Nanobody mutations at a helical face of a YdhG-like protein

The target is a bacterial YdhG-like domain-containing protein, possibly a single domain of it: MQNVNFSSVGEFLDYLPDNERKIVEILRHIVQDSIPDVKEKLSYNVPYFSRYYRICFIWPAAVPWGKVKLNGVQLGFCNGYLLQDEDDYLEKGNRKQVYSKTFHSVKEIDEALIRSFIYEAVAVDEALHQEKRKTKS

The starting binder is a nanobody: QVQLQESGGGLVQAGGSLRLSCAASGSTLRIYFMGWYRQAPGKLRELVAAIFLDGDEMYADSVKGRFTISRDNAKNTVYLQMNSLKAEDTAVYYCNALAYVGGKFGFYWGQGTQVTVSS

A model of the two together, with the target as the first chain:
């Protein structure tokens, strides 16, 4: 963000160190395959994924997040507080809504578990959309 | 409140079939997602199959081609048809739903039903 500005997802990917790019590419594939009619846009120099609202994002450590020192690649859920996480798999820190998981290698990616969270996030996104239309009409 | 009532579990020989049912009830209930999770001893709970509001279905790779999820919207009931059962399918199966009730979203769980596959 401070000293970088990407004009495309391709430019963002080309910027990354190899280890982070490999993790990002796998997570990106899982997200795009799991979310029907997904829209991908850069926000804060990282990819965000949406249908009706923003659902999730992928934030590698190589892209600055203010003054926060990151290690690895985060998959963040924009409405993570609404997801089922009885085993405390997601990291919430001090944030009220955004929960995430940090991956340090491709080996750490459990695709079935990640897809489960993504499917729940898609269900939440649709539910929020439908209920806002009903209650505001 | 939301209540989820599972039925249809039991003991079955490998290669056999079972059909699980889960009926949801509650006042002012709107359901946006229903699914089945399972948990074997010493393992994490895993998503098995789900049906979205629009009718799209998903399945864990381990059950694709053997299990079928379906829904009866009039009864707020979801079914899991389990064919060609294997020993590794032995688990407690939990019904789960994303529901809007009392102005809030939440995921709700049934009490679970045991499925035991004998070899």
């Amino acid at each position: 963000m401070q000293n970088v500005n990407f004009s495309s997802v391709g430019e963002f990917l080309d910027y990354l160190p190899d280890n982070e790019r490999k993790i990002v590419e796998i997570l990106r594939h899982i997200v795009q395959d799991s979310i029907p009619d997904v829209k991908e846009k850069l926000s804060y120099n990282v990819p965000y994924f949406s249908r009706y609202y923003r659902i999730c994002f992928i934030w590698p450590a190589a892209v600055p997040w203010g003054k926060v020192k990151l290690n690895g690649v985060q998959l963040g859920f924009c409405n993570g507080y609404l997801l089922q996480d009885e085993d405390d798999y997601l990291e919430k820190g001090n944030r009220k809504q955004v929960y995430s998981k940090t991956f340090h290698s491709v080996k750490e990616i459990d695709e079935a578990l990640i897809r489960s969270f993504i499917y729940e996030a898609v269900a939440v996104d649709e539910a929020l959309h439908q209920e806002k239309r009903k209650t505001k009409s | 409140q939301v209540q989820l009532q599972e039925s249809g579990g039991g003991l079955v020989q490998a290669g056999g079939s079972l059909r699980l049912s889960c009926a949801a009830s509650g006042s002012t209930l709107r359901i946006y997602f229903m699914g089945w999770y399972r948990q074997a001893p010493g393992k994490l709970r895993e998503l098995v199959a789900a049906i979205f509001l629009d009718g799209d279905e998903m399945y864990a790779d381990s059950v694709k081609g053997r299990f079928t999820i379906s829904r009866d919207n009039a009864k707020n009931t979801v079914y899991l048809q389990m064919n060609s059962l294997k020993a590794e399918d032995t688990a407690v199966y939990y019904c789960n739903a994303l529901a809007y009730v009392g102005g809030k979203f939440g995921f709700y769980w049934g009490q679970g039903t045991q499925v035991t596959v004998s070899s």

Numbering runs sequentially along each chain, not by an antibody scheme. The site centers on the target's helical stretch from Ser116 to Lys134, where Tyr119, Val122, Ala123, Val124, Ala127 and Leu128 offer nonpolar surface among Glu120, Glu126 and Glu131. Target residues Leu82 to Asp87 form one flank, and Pro36, Arg51 and Tyr52 another. Every structure and outcome here comes from prediction, with no experimental measurement behind it. All mutations are in the binder, and each candidate is built on and compared with the best design so far.

1. Arg30→Ser in CDR1 comes with Phe105→Thr in CDR3. The arginine forms a salt bridge with target Glu131 and lies against Lys134, while the phenylalanine covers target Ala127, Leu128 and Glu131. The candidate scores far below the start, and no reliable pose emerges. Losing either the charge pair or the aromatic cover could be responsible.

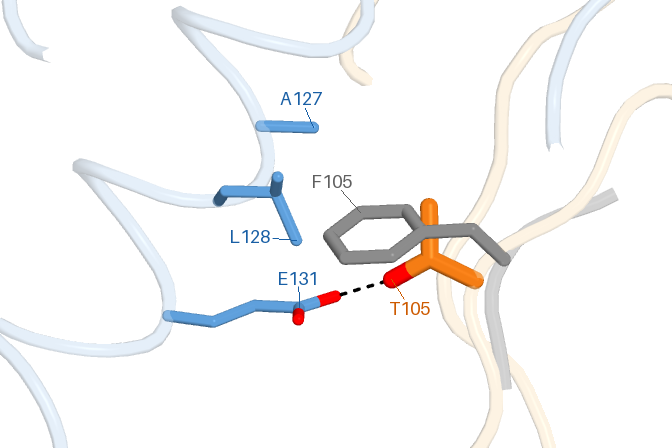
Phe105→Thr beside target Ala127, Leu128 and Glu131, with the old side chain gray, the new one orange and target residues blue. Dashes in these pictures mark polar contacts in a single prediction; only those that persist from model to model count as bonds in the text.

2. Arg30→Ser now stands alone, again removing the bridge to target Glu131. The score is essentially unchanged, and the start is retained. Ser30 and binder Tyr32 both hydrogen-bond to target Lys134, and relief from neighboring positive charges may offset the lost bridge. This points to Phe105→Thr as the main trouble in the first candidate.

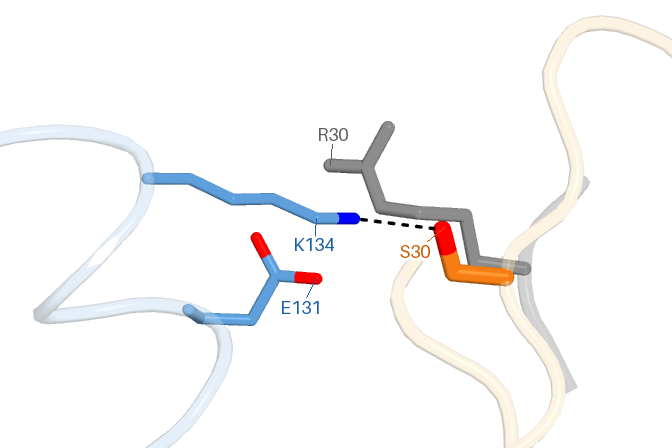
Arg30→Ser near target Glu131 and Lys134.

3. Phe107→Ser changes a CDR3 ring that rests on target Gln84, Glu120 and Val124. The calculation strongly disfavors it and finds no dependable binding mode. Serine is probably much too small to fill the space between the target's loop and helix.

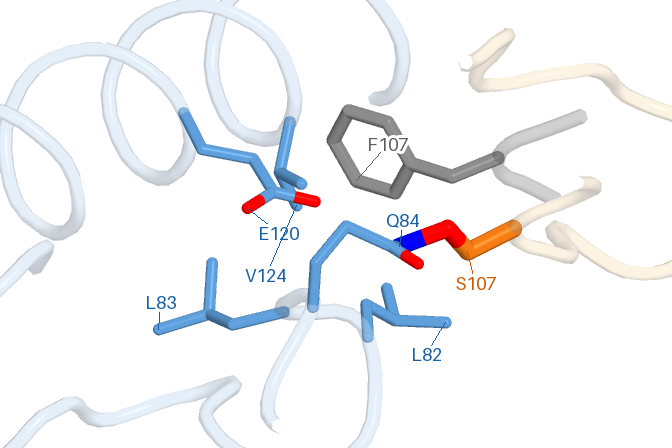
Phe107→Ser amid target Leu82, Gln84, Glu120 and Val124.

4. Phe52→Trp enlarges a CDR2 side chain lying on target Tyr119, Val122 and Ala123. It is predicted to destabilize the complex severely. There is no trustworthy pose to inspect, but the indole may be too bulky so close to the helix.

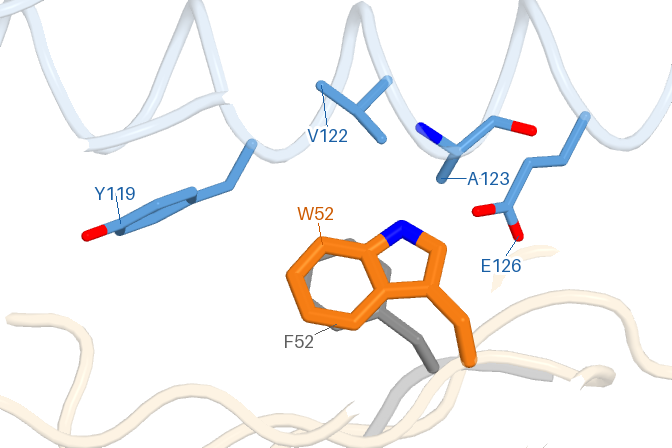
Phe52→Trp facing target Tyr119, Val122 and Ala123.

5. Tyr32→Ile replaces a CDR1 residue that spans target Ala127, Gln130 and Glu131 and hydrogen-bonds to that glutamate. The candidate is far inferior by the score, with its placement uncertain. Isoleucine offers neither a flat ring nor a hydroxyl, and either may matter on this partly polar surface.

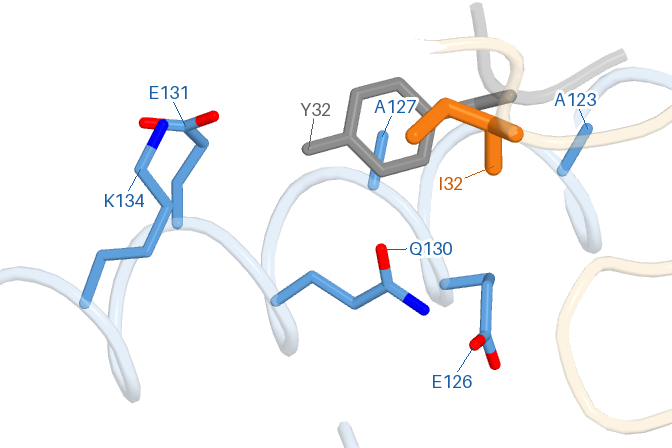
Tyr32→Ile beside target Ala127, Gln130 and Glu131.

6. Met58→Leu alters a CDR2 contact with target Tyr119, and Phe107→Lys removes the ring from target Gln84, Glu120 and Val124. The pair is computed to be highly unfavorable, again without a credible pose. Lysine might in principle pair with Glu120, but the serine result suggests that losing the ring is costly. The leucine's share is unknown.

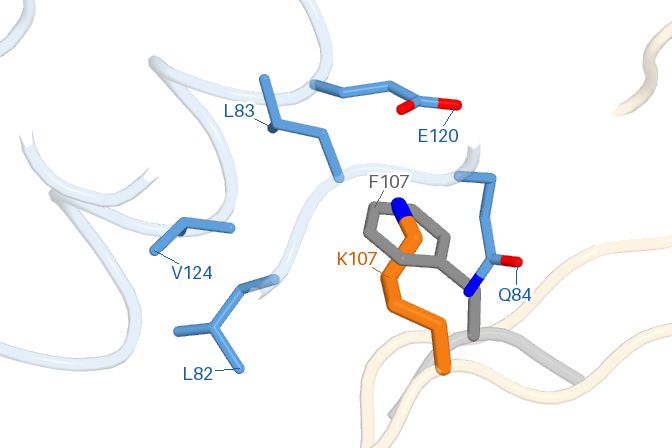
Phe107→Lys among target Leu82, Gln84, Glu120 and Val124.

7. Asp54→Glu lengthens a CDR2 acid that sits near the like-charged target Glu126. It scores above the start and becomes the best design so far. Glu54 makes a salt bridge with target Arg51 and a hydrogen bond with target Tyr52, and the backbone of binder Leu53 now bonds to Glu126. The extra methylene apparently brings the carboxylate within reach of good partners, although Glu126 remains close.

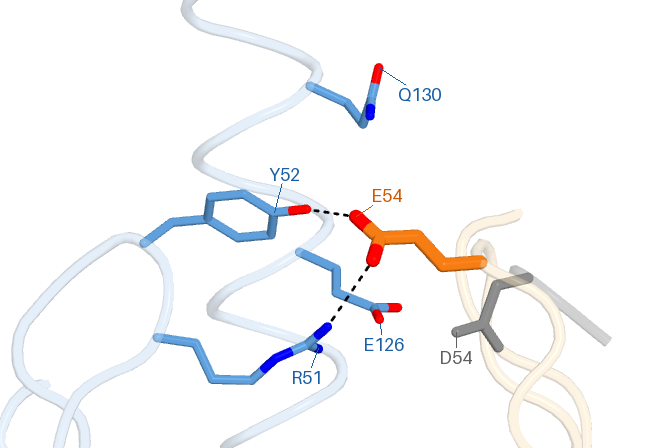
Asp54→Glu with target Arg51, Tyr52 and Glu126.

8. Phe52→Leu trims the side chain on target Tyr119, Val122 and Ala123. Asp56→Ile replaces an acid that now lies against target Pro36 and near Glu126. The calculation favors the combination, and both mutations are carried forward. Leu52 touches target Ala123 and Glu126, Ile56 keeps the proline contact, and the backbones of binder Glu54 and Tyr59 bond to target Glu126 and Tyr119, respectively. Removing a repulsive charge beside a nonpolar ring is a plausible benefit, though the two changes are not separated.

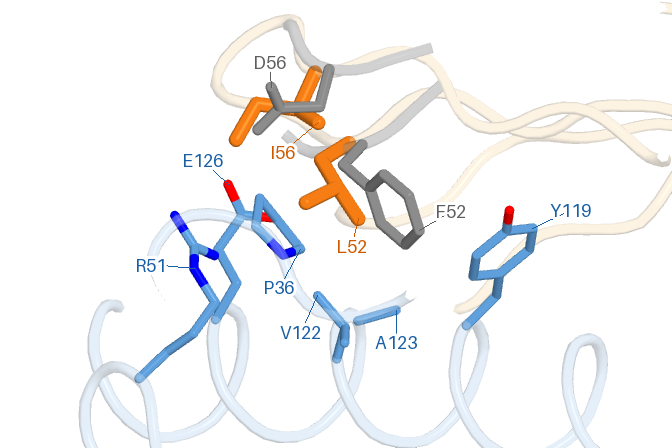
Phe52→Leu and Asp56→Ile near target Pro36, Tyr119, Ala123 and Glu126.

9. Arg30→His exchanges the residue that bridges to target Glu131 and leans on Lys134. The calculation is about neutral, so arginine stays. His30 hydrogen-bonds to target Lys134, as serine did, which again suggests that a polar contact can stand in for the bridge.

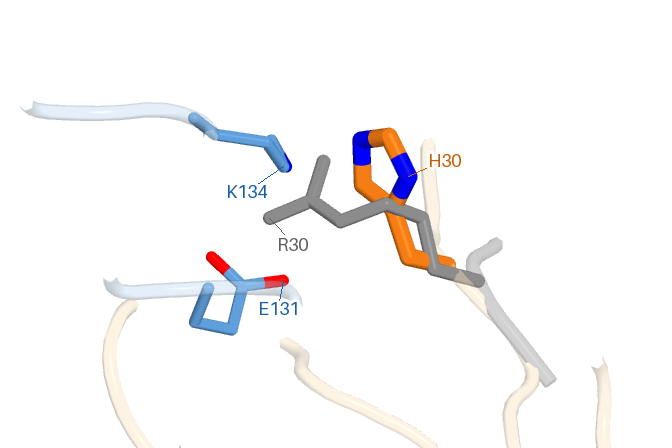
Arg30→His next to target Glu131 and Lys134.

10. Leu52→Val shortens the side chain on target Ala123 and Glu126, while Glu54→Met removes the acid paired with target Arg51 and Tyr52. This candidate is inferior by the score. Valine keeps leucine's partners, but methionine retains only the contacts with Glu126, and the backbone bond from binder Leu53 disappears. The lost polar pairing at 54 is the likelier cause, given the earlier gain from glutamate.

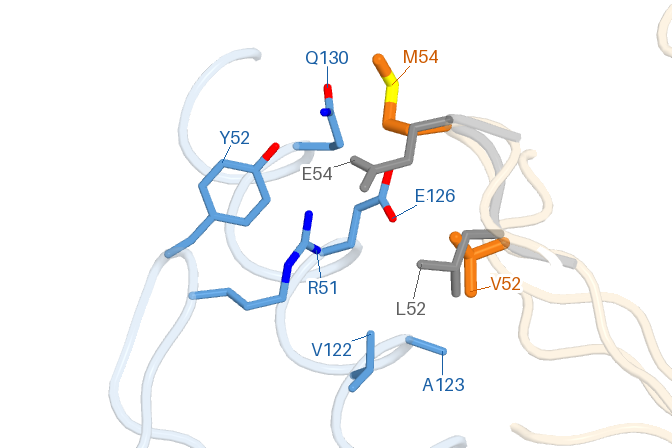
Glu54→Met and Leu52→Val with target Arg51, Tyr52, Ala123 and Glu126.

11. Tyr32→Lys takes the ring off target Ala127, Gln130 and Glu131, and Tyr59→Met changes a CDR2 residue whose backbone bonds to target Tyr119. The pair is predicted to destabilize the complex. The nanobody docks differently, with Lys32 bridging to target Glu120 and the Met59 backbone bonding to target Arg51. The new bridge evidently does not make up for leaving the original arrangement.

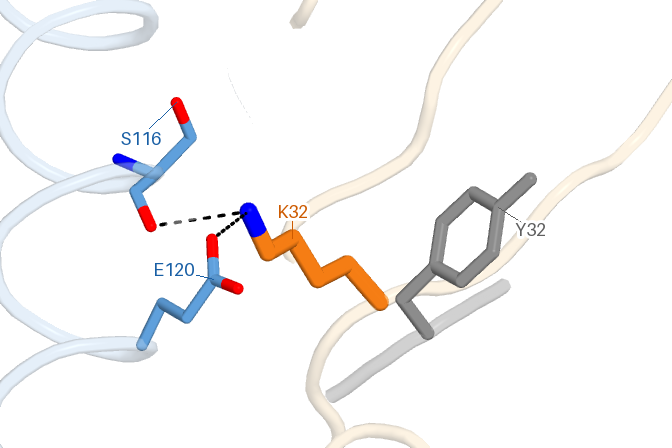
Tyr32→Lys with target Ser116 and Glu120, the old binder superimposed on the new pose.

12. Leu53→Thr changes a CDR2 residue whose backbone bonds to target Glu126, and Phe107→Gln replaces the ring on target Gln84, Glu120 and Val124. The result scores below the best design so far. Thr53 adds a side-chain bond to Glu126, and Gln107 bonds to target Glu120 and the Leu82 backbone. However, Gln107 leaves Val124, and binder Asn96 and Leu98 lose hold of target Gln84 and Ala123, respectively. The added hydrogen bonds seem a poor trade for aromatic packing.

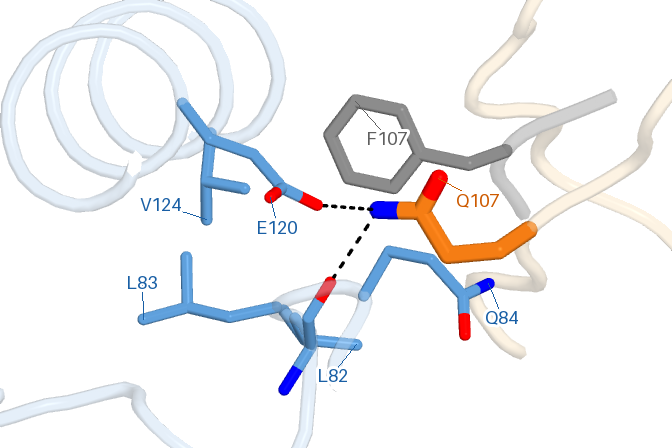
Phe107→Gln amid target Leu82, Gln84, Glu120 and Val124.

13. Met58→Phe alters the contact with target Tyr119, and Phe107→Trp enlarges the ring on target Gln84, Glu120 and Val124. The candidate is far superior by the score and becomes the best design so far. Phe58 spreads across target Pro36, Tyr119 and Val122. Trp107 gives up Val124 but stays on Gln84 and Glu120 and hydrogen-bonds to the target Leu82 backbone. Better filling of both regions probably outweighs the backbone bonds lost at binder 53 and 59, though neither mutation can be credited alone.

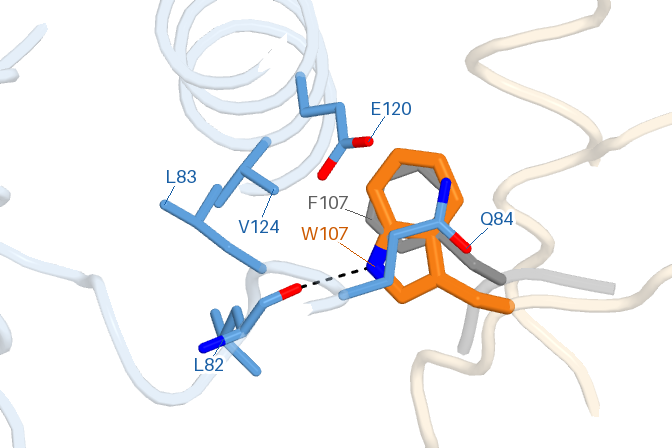
Phe107→Trp among target Leu82, Gln84, Glu120 and Val124.

14. Tyr32→Leu replaces the ring on target Ala127, Gln130 and Glu131, and Phe58→Trp enlarges the one on target Pro36, Tyr119 and Val122. Together they are computed to be very unfavorable. Leu32 reaches only Ala127, while Trp58 leaves Pro36 and Val122 to lie on target Arg115 and Tyr119. Both appear to fit less well, and the loss at 32 echoes the isoleucine result.

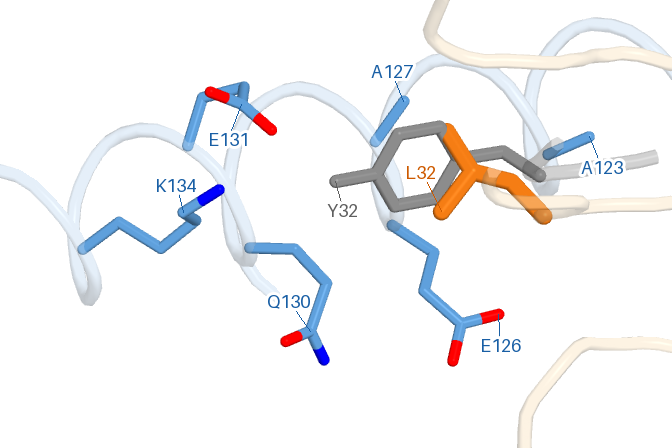
Tyr32→Leu beside target Ala127, Gln130 and Glu131.

15. Arg30→Asn removes the bridge to target Glu131, and Leu53→Glu changes a residue that now only grazes target Glu126. The score hardly moves, and neither is adopted. Asn30 and binder Tyr32 hydrogen-bond to target Lys134. Glu53 regains the backbone bond to Glu126 but puts a like charge beside it, effects that may cancel.

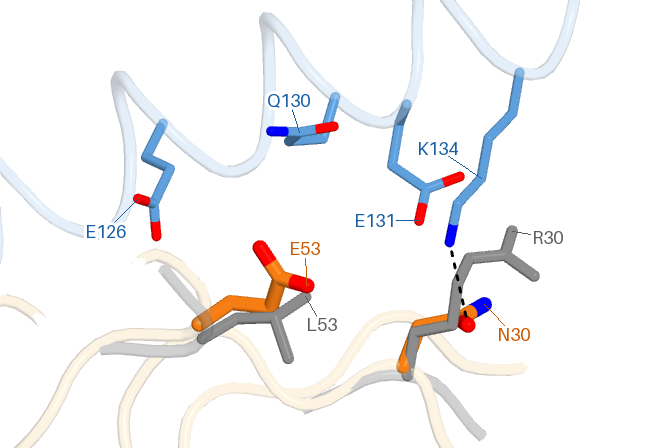
Arg30→Asn and Leu53→Glu near target Glu126, Glu131 and Lys134.

16. Phe58→Asn takes the ring off target Pro36, Tyr119 and Val122, and Tyr100→Lys changes a CDR3 residue resting on target Glu131. The calculation disfavors the pair. Lys100 gains a salt bridge with Glu131, but Asn58 touches only Tyr119, and binder Leu47 slips off that tyrosine. Uncovering the nonpolar patch probably costs more than the bridge returns.

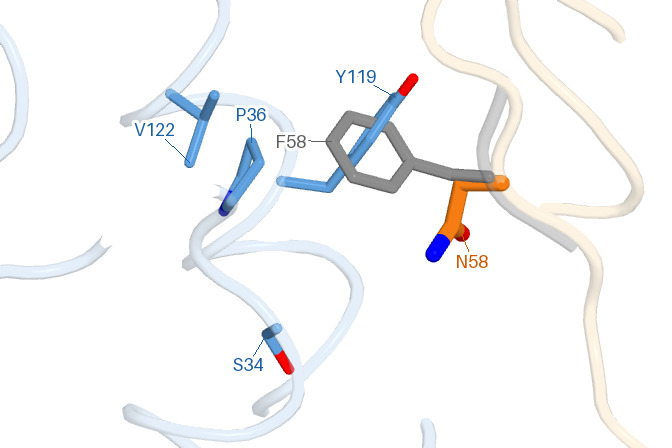
Phe58→Asn facing target Pro36, Tyr119 and Val122.

17. Phe105→Tyr adds a hydroxyl to the ring on target Ala127, Leu128 and Glu131. Trp107→Tyr shrinks the residue that lies on target Gln84 and Glu120 and bonds to the Leu82 backbone. The candidate scores below the best design so far. Tyr105 keeps its partners, adds target Leu82 and bonds to the Ala127 backbone. Tyr107 preserves the Leu82 bond but trades Glu120 for target Leu83, and binder Trp109 loses Gln84. That rearrangement may be the cost, though a penalty for burying the hydroxyl at 105 cannot be excluded.

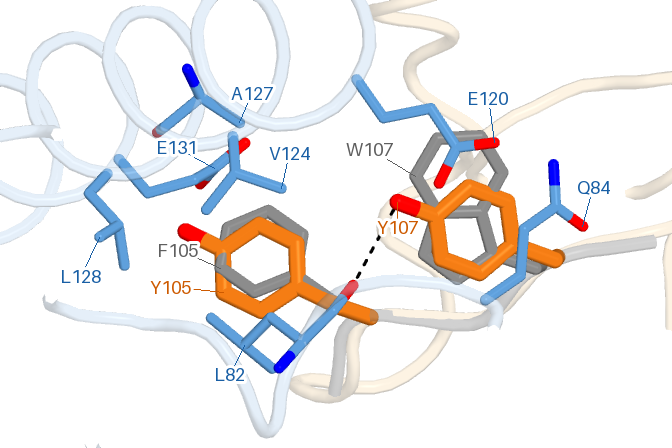
Trp107→Tyr and Phe105→Tyr with target Leu82, Gln84, Glu120, Ala127 and Leu128.

18. Tyr59→Arg changes a residue now only brushing target Tyr119, and Leu98→Ile moves the branch point of a CDR3 side chain seated on target Ala123 and Val124. The pair is predicted to destabilize the complex greatly. Arg59 remains peripheral, Ile98 scarcely reaches the helix, and binder Phe33 and Leu52 lose target Glu120 and Val122, respectively. A shape mismatch at 98 is the more plausible explanation, but it is not tested alone.

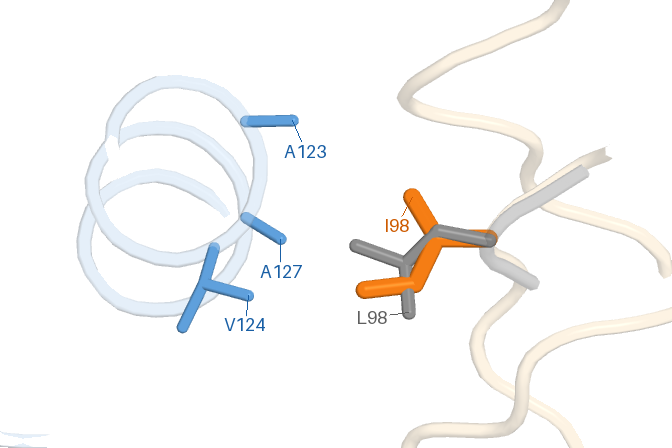
Leu98→Ile opposite target Ala123, Val124 and Ala127.

The best design overall is candidate 13, which carries Phe52→Leu, Asp54→Glu, Asp56→Ile, Met58→Phe and Phe107→Trp. It scores far above the start, and its interface is predicted with confidence: QVQLQESGGGLVQAGGSLRLSCAASGSTLRIYFMGWYRQAPGKLRELVAAILLEGIEFYADSVKGRFTISRDNAKNTVYLQMNSLKAEDTAVYYCNALAYVGGKFGWYWGQGTQVTVSS

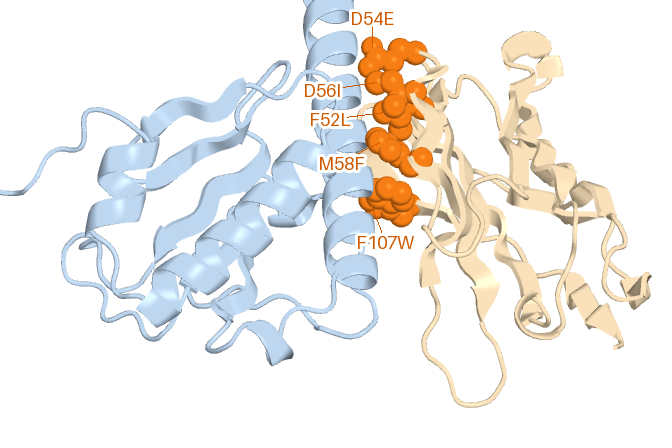
The final complex, with the target pale blue, the binder pale orange and side chains that differ from the start as orange spheres.

For this target, the predictions favor close nonpolar packing along the helix, with polar groups placed where they have specific partners. The binder's Tyr32 and Phe105 cover the region around target Ala127 and Glu131, and Leu98 sits on target Ala123 and Val124. Binder position 107 does best with a large aromatic that can also bond to the target Leu82 backbone, as tryptophan does. In CDR2, the favored set is Leu52, Ile56 and Phe58 over the target's Pro36, Tyr119, Val122 and Ala123, with Glu54 reaching target Arg51 and Tyr52. Several of these preferences rest on paired mutations. Binder position 30 accepts varied polar residues.

The calculations argue against small or flexible polar residues at binder 107, threonine at 105, aliphatic replacements for Tyr32 and tryptophan at 52. Less directly, they disfavor tryptophan or asparagine at 58, isoleucine at 98 and an unpaired acid near target Glu126. Extra hydrogen bonds or salt bridges that come at the expense of aromatic packing are generally not predicted to pay.